Designing an antibody against bacteriohemerythrin

How does an antibody grip a mostly helical surface that mixes positive charges, negative charges and aromatic rings? That is the problem posed by this site on bacteriohemerythrin, an oxygen-binding iron protein. Any side chain that covers a polar group must make up for the water it displaces.

The target sequence: MQWTEEQYGTTVPKFDEEHKNLFRFVNQLHRSIVESKDRSIVKHNLDALVSYVVEHFRSEEEMMQSKGFEGYEAHKRSHDKFVETCANLQEQFAAGQDNITLETMQYIKNWLDSHIPNTDRQYGPFLAGG

The starting antibody Fv: VH: EVKLHQSGAELVNPGASVKISCKAPGYTFTEYVMEWVKQRPGHGLEWIGEIDPENGDTNYNEKFKDKATFTADTSSNTAYMQLSSLTSDDSAVYYCAKDVFQYWGQGTTVTVSS VL: DIELTQSPSSMYASLGERVTITCKASQDVYKFINWFQQKPGKSPKTLIYHSSNLADGVPSRFSGSGSGQDYSLIISSLEFEDMGIYYCLQMFYLPQTFGGGTKLELK

In silico complex, binder last:
């Protein structure tokens, strides 16, 4: 994934920078899959991505809640569902029961490509003003 | 073993620019982000930023955003860092690193004269 | 920015001694800590990556551990060649940040 203002800009610089770092983790995991890296490296990159996703969502949710953004509850439900999916992937991968595939990577990318432009951007006018 | 080779030492005037190169083996060049680090005597190590050679994406430390510019040339397997508007504070050893900082270049000493 | 506080800033130790160097992060860095050794006039050399993984060619007397905010580098039995400055680096948050270093000198 490559971050661009046109596709992903939220008008909130803090979250634009957090999205760039999120893409960095997605790209690292994807690269480790394409290059058939050792399972320990893939696990590390998966754990990093999920940990960063959790921290990033907490950051957005805290600001939305502190500013009284009325879309907060719907936004948090979307976040919680994605975190649950990621946690399940981590658990299955750690147990040796599943591999992270290119289809898995495409799911993650598609979710972010939908969420950031369509859902995160909703908070921009509200949070950027204050 | 992965070897990163940096360009030689630079003696430059204040206000000038310098471009440091870092060459990596071609089979690994696009696989890893290239990191850039500054070391001044007595000041430890500072992260300047990074470039992804595959797509050209950069992340800069805000402290260096107006000082450093990264580029990468996949045809020569070489990353570059340009430092602009040099002052005595820019006199340092500069390193490139790859693969989660597992491999380091030998360093490039930049000396800004008076 | 994430602050990494290394302790001690300098120390003296005897050959064969167990040495522990700590790195405390201002917040959780999720084991994204590397450890480096730097000798005078040389580039840094990676010892440990991802908190506990020994880098290629590094002697087994080096080990790393930690989680959350608290990380350690351990030399089980100090050798003469281990003199130098040791740094930690966090790579989870941008900007990536180094610890202030620990100078290790022979007693």
């Amino acid at each position: 994934m490559q971050w661009t203002e046109e596709q992903y800009g939220t008008t909130v610089p803090k979250f634009d920078e957090e999205h760039k770092n999120l893409f960095r983790f997605v790209n690292q995991l994807h690269r480790s899959i394409v290059e058939s890296k050792d399972r320990s490296i893939v696990k590390h990159n998966l754990d990093a991505l999920v940990s960063y996703v959790v921290e990033h969502f907490r950051s957005e949710e805290e600001m939305m809640q502190s500013k009284g953004f009325e879309g907060y509850e719907a936004h948090k439900r979307s976040h919680d569902k994605f975190v649950e999916t990621c946690a399940n992937l981590q658990e299955q991968f750690a147990a040796g029961q599943d591999n992270i595939t290119l289809e898995t990577m495409q799911y993650i990318k598609n979710w972010l490509d939908s969420h950031i432009p369509n859902t995160d951007r909703q908070y921009g006018p509200f949070l950027a003003g204050g | 073993e992965v070897k990163l080779h940096q360009s030689g030492a630079e003696l430059v005037n204040p206000g000038a620019s310098v471009k440091i190169s870092c060459k990596a083996p071609g089979y690994t060049f696009t696989e890893y982000v290239m990191e850039w680090v500054k070391q001044r005597p007595g000041h430890g190590l500072e992260w300047i930023g990074e470039i992804d050679p595959e797509n050209g994406d950069t992340n800069y430390n805000e402290k260096f955003k107006d000082k450093a510019t990264f580029t990468a040339d996949t045809s020569s397997n070489t990353a570059y860092m340009q430092l602009s508007s040099l002052t005595s504070d820019d006199s340092a050893v500069y390193y490139c690193a790859k693969d989660v900082f597992q491999y380091w270049g030998q360093g490039t000493t930049v000396t800004v004269s008076s | 920015d994430i602050e990494l506080t290394q302790s001690p800033s300098s120390m003296y130790a005897s050959l064969g001694e167990r040495v522990t160097i700590t790195c405390k992060a201002s917040q959780d860095v999720y084991k994204f800590i590397n450890w480096f050794q730097q000798k005078p006039g040389k580039s840094p050399k990676t010892l440990i990556y991802h908190s506990s993984n020994l880098a290629d060619g590094v002697p087994s007397r080096f080990s790393g551990s930690g989680s959350g905010q608290d990380y350690s580098l351990i030399i089980s039995s100090l050798e003469f060649e281990d003199m130098g400055i040791y740094y930690c680096l966090q790579m989870f948050y941008l900007p990536q940040t180094f610890g202030g270093g620990t100078k290790l000198e022979l007693k």

HC and LC mark the antibody's heavy and light chains, each numbered sequentially; residues without either label are the target's. All structures and binding outcomes here come from a model, and none has been measured.

At the start, HC loops face Gln2, Arg24, Arg31, Glu35 and Lys37, while LC loops cover Asn21, Arg24, Phe25, His44, Ala48, Ser51, Tyr52 and Glu55. Each mutant is made from, and compared with, the best design so far, called the incumbent.

Mutant 1. What does LC Tyr30Gln/Phe92Gln/Leu94Ala do? Result: a large predicted loss. In the incumbent, LC Tyr30 lies against Ser51 and hydrogen-bonds to Glu55, LC Phe92 rests on Phe25, Ser51 and Tyr52, and LC Leu94 covers Asn21 and Arg24. The mutant cannot be placed reliably. Losing so much nonpolar surface is a plausible cause, though no single mutation can be blamed.

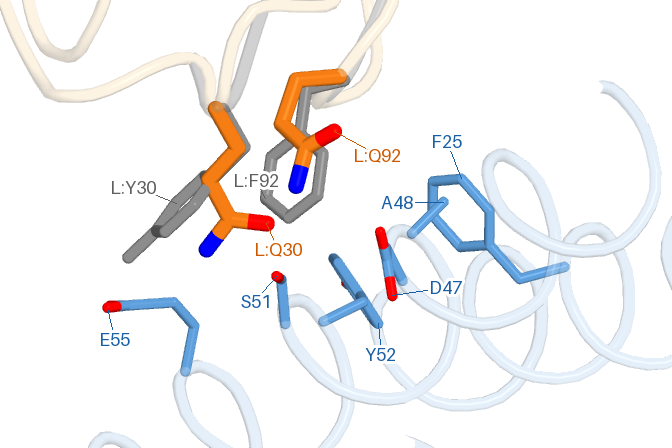
LC Phe92Gln and Tyr30Gln, overlaid on the earlier pose near Phe25, Tyr52 and Glu55, with old side chains gray, new ones orange and target residues blue. Only one of the repeated predictions is pictured each time, with dashes for its possible hydrogen bonds; the text counts only contacts that most of the models share.

Mutant 2. How does LC Phe92Asp fare alone? Result: it ranks far lower. The original CDR-L3 residue combines ring packing with a backbone hydrogen bond to Asn21, and with aspartate the model finds no dependable arrangement. A small, charged group is probably a poor partner for the rings of Phe25 and Tyr52.

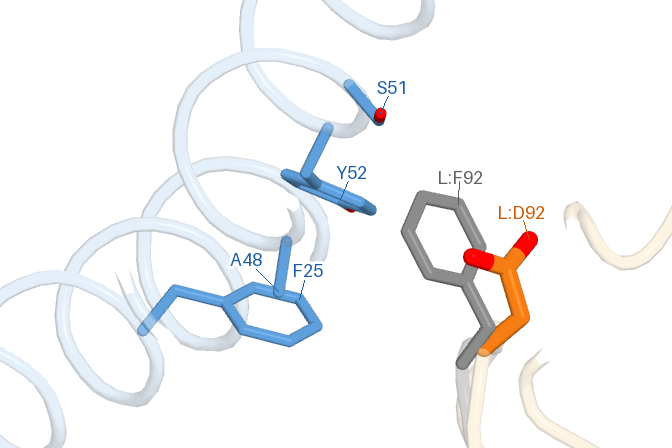
LC Phe92Asp on the earlier pose, beside Phe25, Ala48, Ser51 and Tyr52.

Mutant 3. What follows from HC Asp52Gln, in CDR-H2? Result: it is predicted to be harmful. The aspartate forms a salt bridge with Arg31, and the mutant's placement is uncertain. Glutamine is longer and neutral, so the charge or its exact position seems to matter.

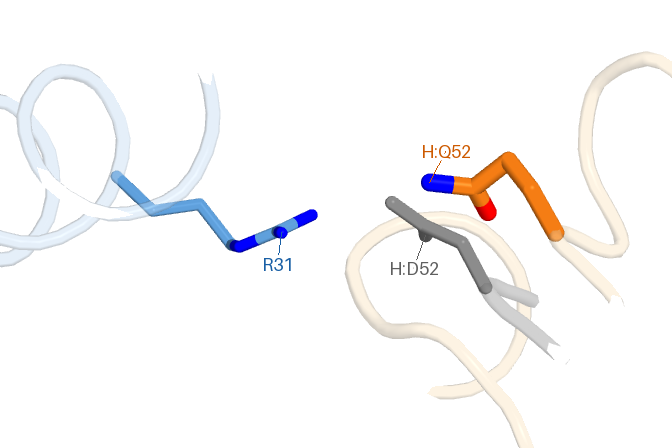
HC Asp52Gln with Arg31.

Mutant 4. What happens with LC Tyr30His, in CDR-L1? Result: it ranks about level, and the incumbent stays. Histidine keeps the hydrogen bond to Glu55 but gives up the packing on Ser51 and Glu55; HC Glu50 also loses its packing on Arg24. A smaller ring that still donates a hydrogen bond appears sufficient.

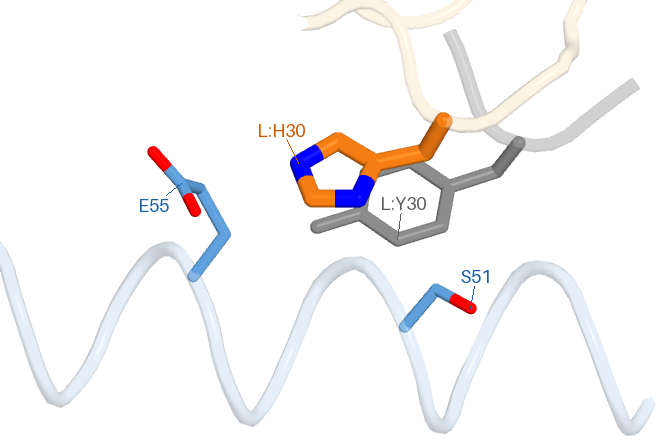
LC Tyr30His with Ser51 and Glu55.

Mutant 5. How does LC Phe32Thr compare? Result: it is far less likely to bind, by the model. This CDR-L1 phenylalanine leans on His44 and Ala48, and with threonine no convincing complex emerges. The short, branched side chain may remove that packing while offering nothing in return.

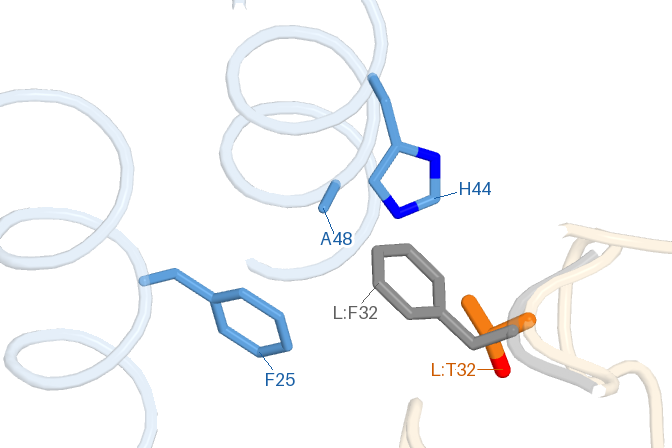
LC Phe32Thr on the earlier pose, near Phe25, His44 and Ala48.

Mutant 6. And LC Phe32Asn? Result: a large predicted gain, making this the new incumbent. Asparagine trades the packing on His44 and Ala48 for a hydrogen bond to His44. The ring is therefore dispensable, but being small and polar is not enough, as threonine shows. The amide probably has the reach and geometry to meet the histidine.

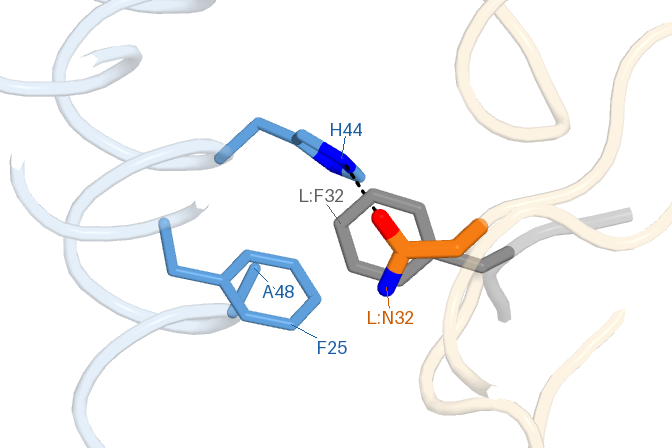
LC Phe32Asn near Phe25, His44 and Ala48.

Mutant 7. What is the effect of HC Glu54Gln? Result: it is predicted to be harmless but no better, and is not kept. This CDR-H2 glutamate, salt-bridged to Arg31 at the start, only grazes it in the incumbent. Glutamine makes a hydrogen bond there. Charge appears less important here than at HC Asp52.

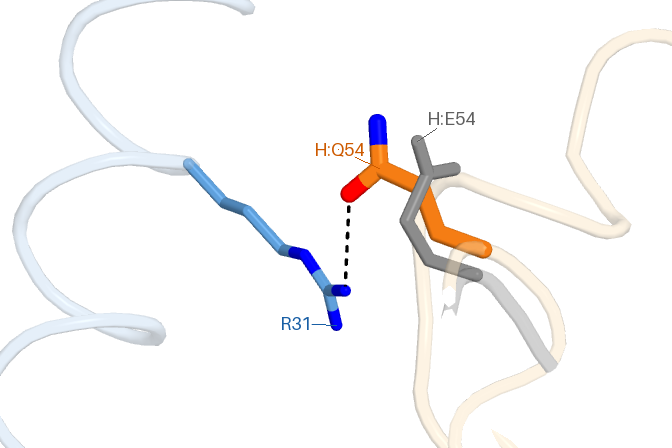
HC Glu54Gln with Arg31.

Mutant 8. Where does HC Glu50Gln with LC Lys31Thr/Leu94Asn rank? Result: far below the incumbent. HC Glu50 forms a salt bridge with Arg24, LC Leu94 packs against that arginine and Asn21, and LC Lys31 merely brushes His44. The mutant has no reliable pose. Changing two partners of Arg24 together may be the cause, but their effects cannot be separated.

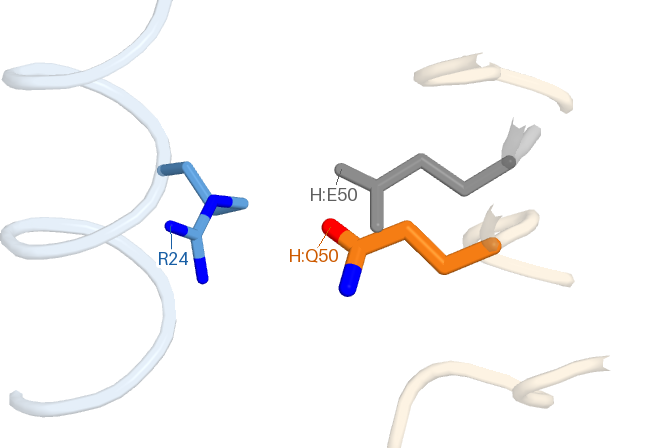
HC Glu50Gln with Arg24.

Mutant 9. What about LC Tyr30Gln/Tyr93Gln/Leu94Ile? Result: it is much inferior by the score. The mutations replace the ring at Ser51 and Glu55, remove a CDR-L3 ring that only skims Asn21 and Glu55, and reshape the side chain over Asn21 and Arg24. The model cannot settle on a complex. Mutant 1 also changes LC Tyr30 and Leu94, but neither mutant isolates them.

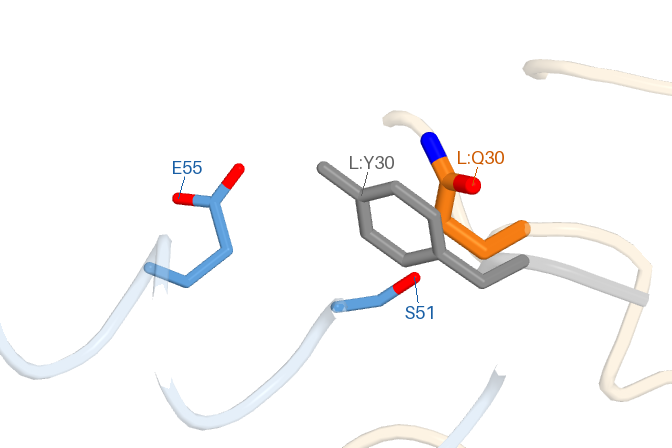
LC Tyr30Gln on the earlier pose, beside Ser51 and Glu55.

Mutant 10. What comes of HC Glu50Lys/Asp99Gly with LC Tyr49Asn? Result: a predicted loss. The antibody adopts a different pose, in which HC Lys50 pairs with Glu91 and hydrogen-bonds to Asn88, in place of the old salt bridge to Arg24. HC Asp99 in CDR-H3 and framework LC Tyr49 lose their faint contacts with Lys37 and Ile41, respectively. Repulsion between lysine and Arg24 could explain the move, though that mutation is not tested alone.

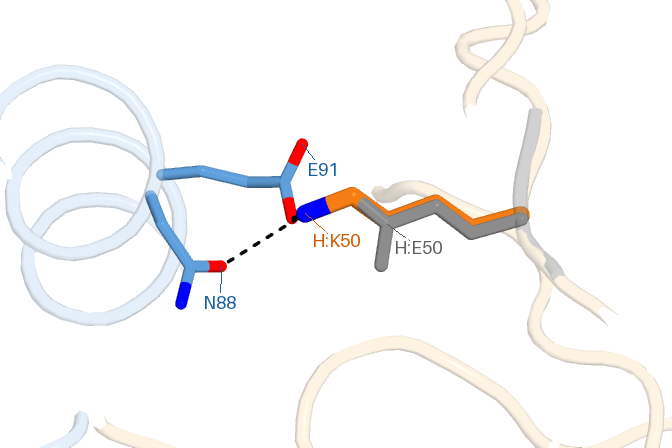
HC Glu50Lys near Asn88 and Glu91, with the old binder laid onto the new pose.

Mutant 11. How does HC Glu31His, in CDR-H1, perform? Result: it is superior by the score and becomes the incumbent. The glutamate sits close to Glu35, negative against negative. Histidine keeps the packing there and adds a hydrogen bond, although the backbone bond to Arg31 is lost. Replacing repulsion with attraction is the likely benefit.

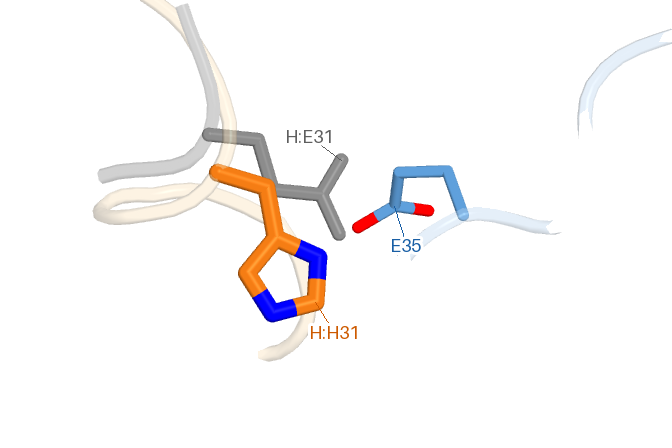
HC Glu31His with Glu35.

Mutant 12. What does HC Asp57Phe, in CDR-H2, bring? Result: no clear predicted change, so the incumbent stands. Aspartate touches and hydrogen-bonds to Gln2, whereas phenylalanine spreads across Gln2, Trp3 and Lys20. The wider packing may simply offset the lost bond.

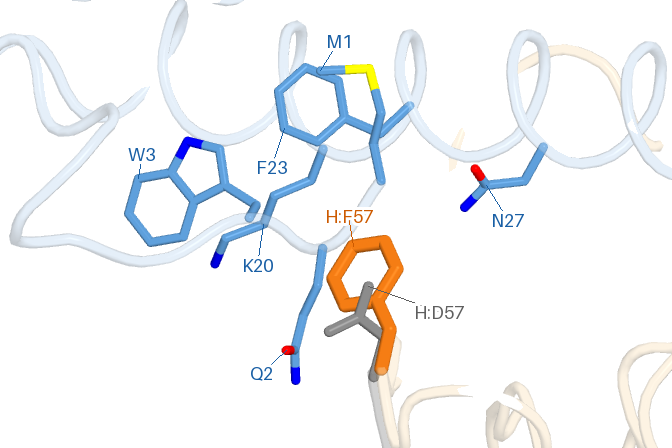
HC Asp57Phe among Met1, Gln2, Trp3, Lys20, Phe23 and Asn27.

Mutant 13. How does HC His31Lys/Asp57Phe with LC Gln96Leu fare? Result: it ranks higher, and all three mutations are carried forward. HC Lys31 forms a salt bridge with Glu35 and regains the backbone bond to Arg31. HC Phe57 again covers Gln2, Trp3 and Lys20, while LC Leu96, like the glutamine before it, hardly reaches Arg24. LC Phe92 adds packing on Glu55. The salt bridge is a tempting explanation, since HC Asp57Phe alone changes little, but the credit belongs to the combination.

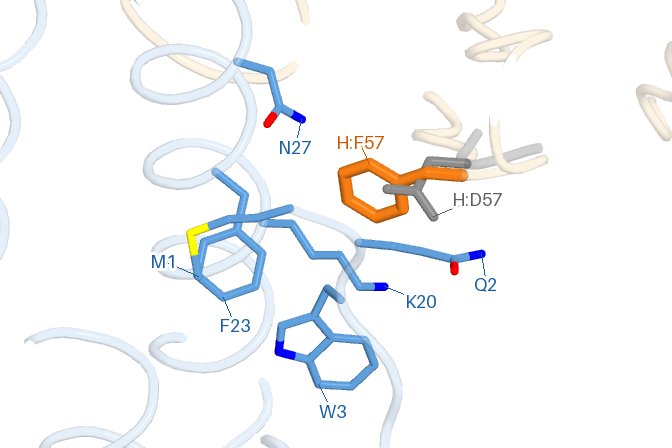
HC Asp57Phe in this mutant, near Gln2, Trp3 and Lys20.

Mutant 14. What happens with LC Phe92Asn? Result: the model rates binding as far less likely. The ring that spans Phe25, Ser51, Tyr52 and now Glu55 is gone, and no trustworthy pose remains. Asparagine is neutral, so charge alone is unlikely to explain the earlier loss with aspartate.

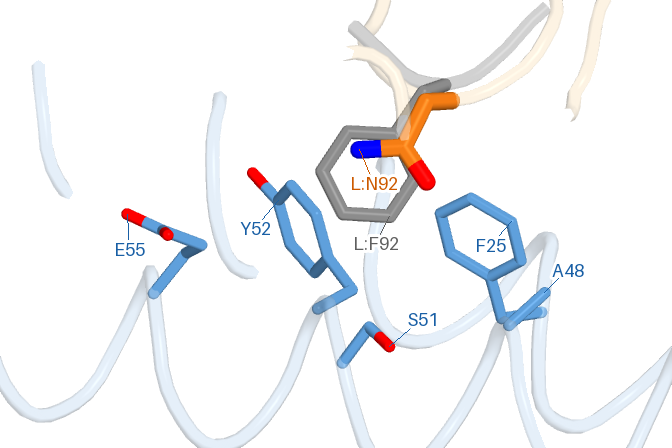
LC Phe92Asn on the earlier pose, near Phe25, Ser51, Tyr52 and Glu55.

Mutant 15. What does HC Asn59Pro with LC Tyr30Glu/Leu94Val yield? Result: the set is predicted to be harmful. HC Pro59 still packs on Arg24, and LC Val94 on Asn21 and Arg24. LC Glu30 keeps Ser51 but loses the hydrogen bond and packing with Glu55. Elsewhere, LC Tyr93 takes over from LC Phe92 against Glu55, and HC Phe57 reaches Phe23. Placing an acid near Glu55 is a plausible, unproven cause.

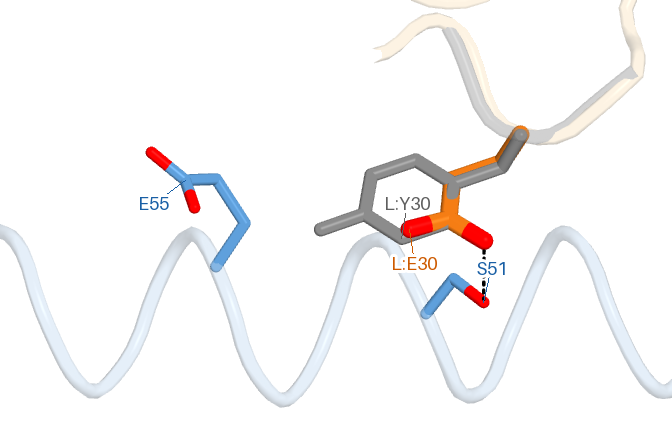
LC Tyr30Glu with Ser51 and Glu55.

Mutant 16. And LC Phe92Ala? Result: a large predicted loss. A methyl group replaces the ring against Phe25, Ser51, Tyr52 and Glu55, and the complex can no longer be modelled with confidence. Alanine adds neither charge nor polarity, which points to the missing ring as the common problem at this position.

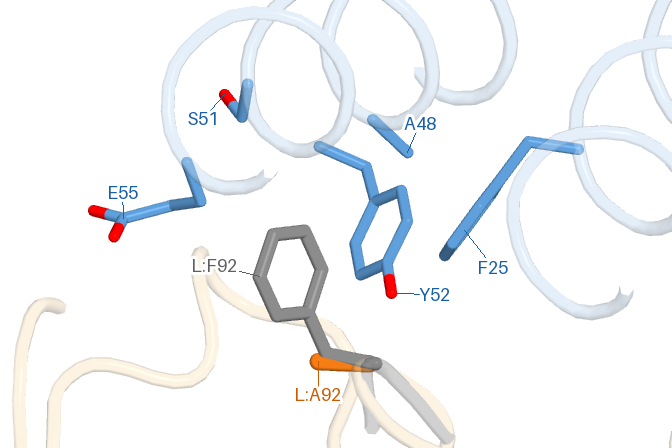
LC Phe92Ala on the earlier pose, near Phe25, Ser51, Tyr52 and Glu55.

The best design overall is mutant 13, which carries HC Glu31Lys/Asp57Phe and LC Phe32Asn/Gln96Leu. It ranks far above the start, and its interface is confidently predicted.

Its sequence: VH: EVKLHQSGAELVNPGASVKISCKAPGYTFTKYVMEWVKQRPGHGLEWIGEIDPENGFTNYNEKFKDKATFTADTSSNTAYMQLSSLTSDDSAVYYCAKDVFQYWGQGTTVTVSS VL: DIELTQSPSSMYASLGERVTITCKASQDVYKNINWFQQKPGKSPKTLIYHSSNLADGVPSRFSGSGSGQDYSLIISSLEFEDMGIYYCLQMFYLPLTFGGGTKLELK

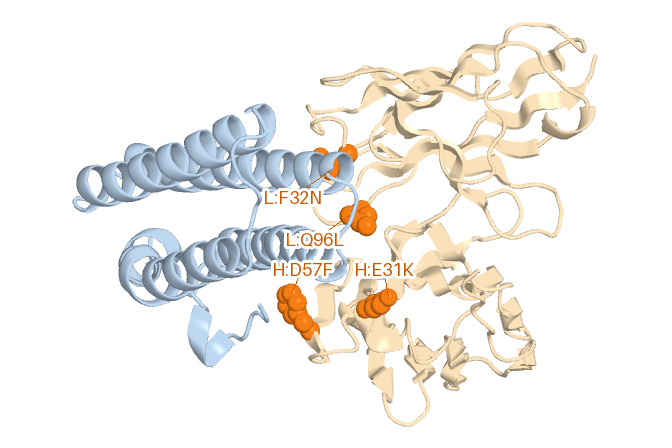
The whole final complex, with the target pale blue, the binder pale orange and side chains that differ from the start as orange spheres.

What, then, does this target want? The predictions favor a large aromatic side chain at LC 92, against Phe25 and Tyr52, and an asparagine at LC 32 to hydrogen-bond with His44. At LC 30, either tyrosine or histidine serves as a ring that bonds to Glu55. On the heavy chain they favor matched charges: aspartate at HC 52 for Arg31, and histidine or lysine at HC 31 for Glu35. HC Glu50 and LC Leu94 around Arg24 also seem worth keeping, though they are changed only in combinations. HC 54 and HC 57 are more permissive.

The predictions argue against small side chains at LC 92, threonine at LC 32, neutralizing HC Asp52 with glutamine, and placing an acid beside Glu35 or, less certainly, Glu55.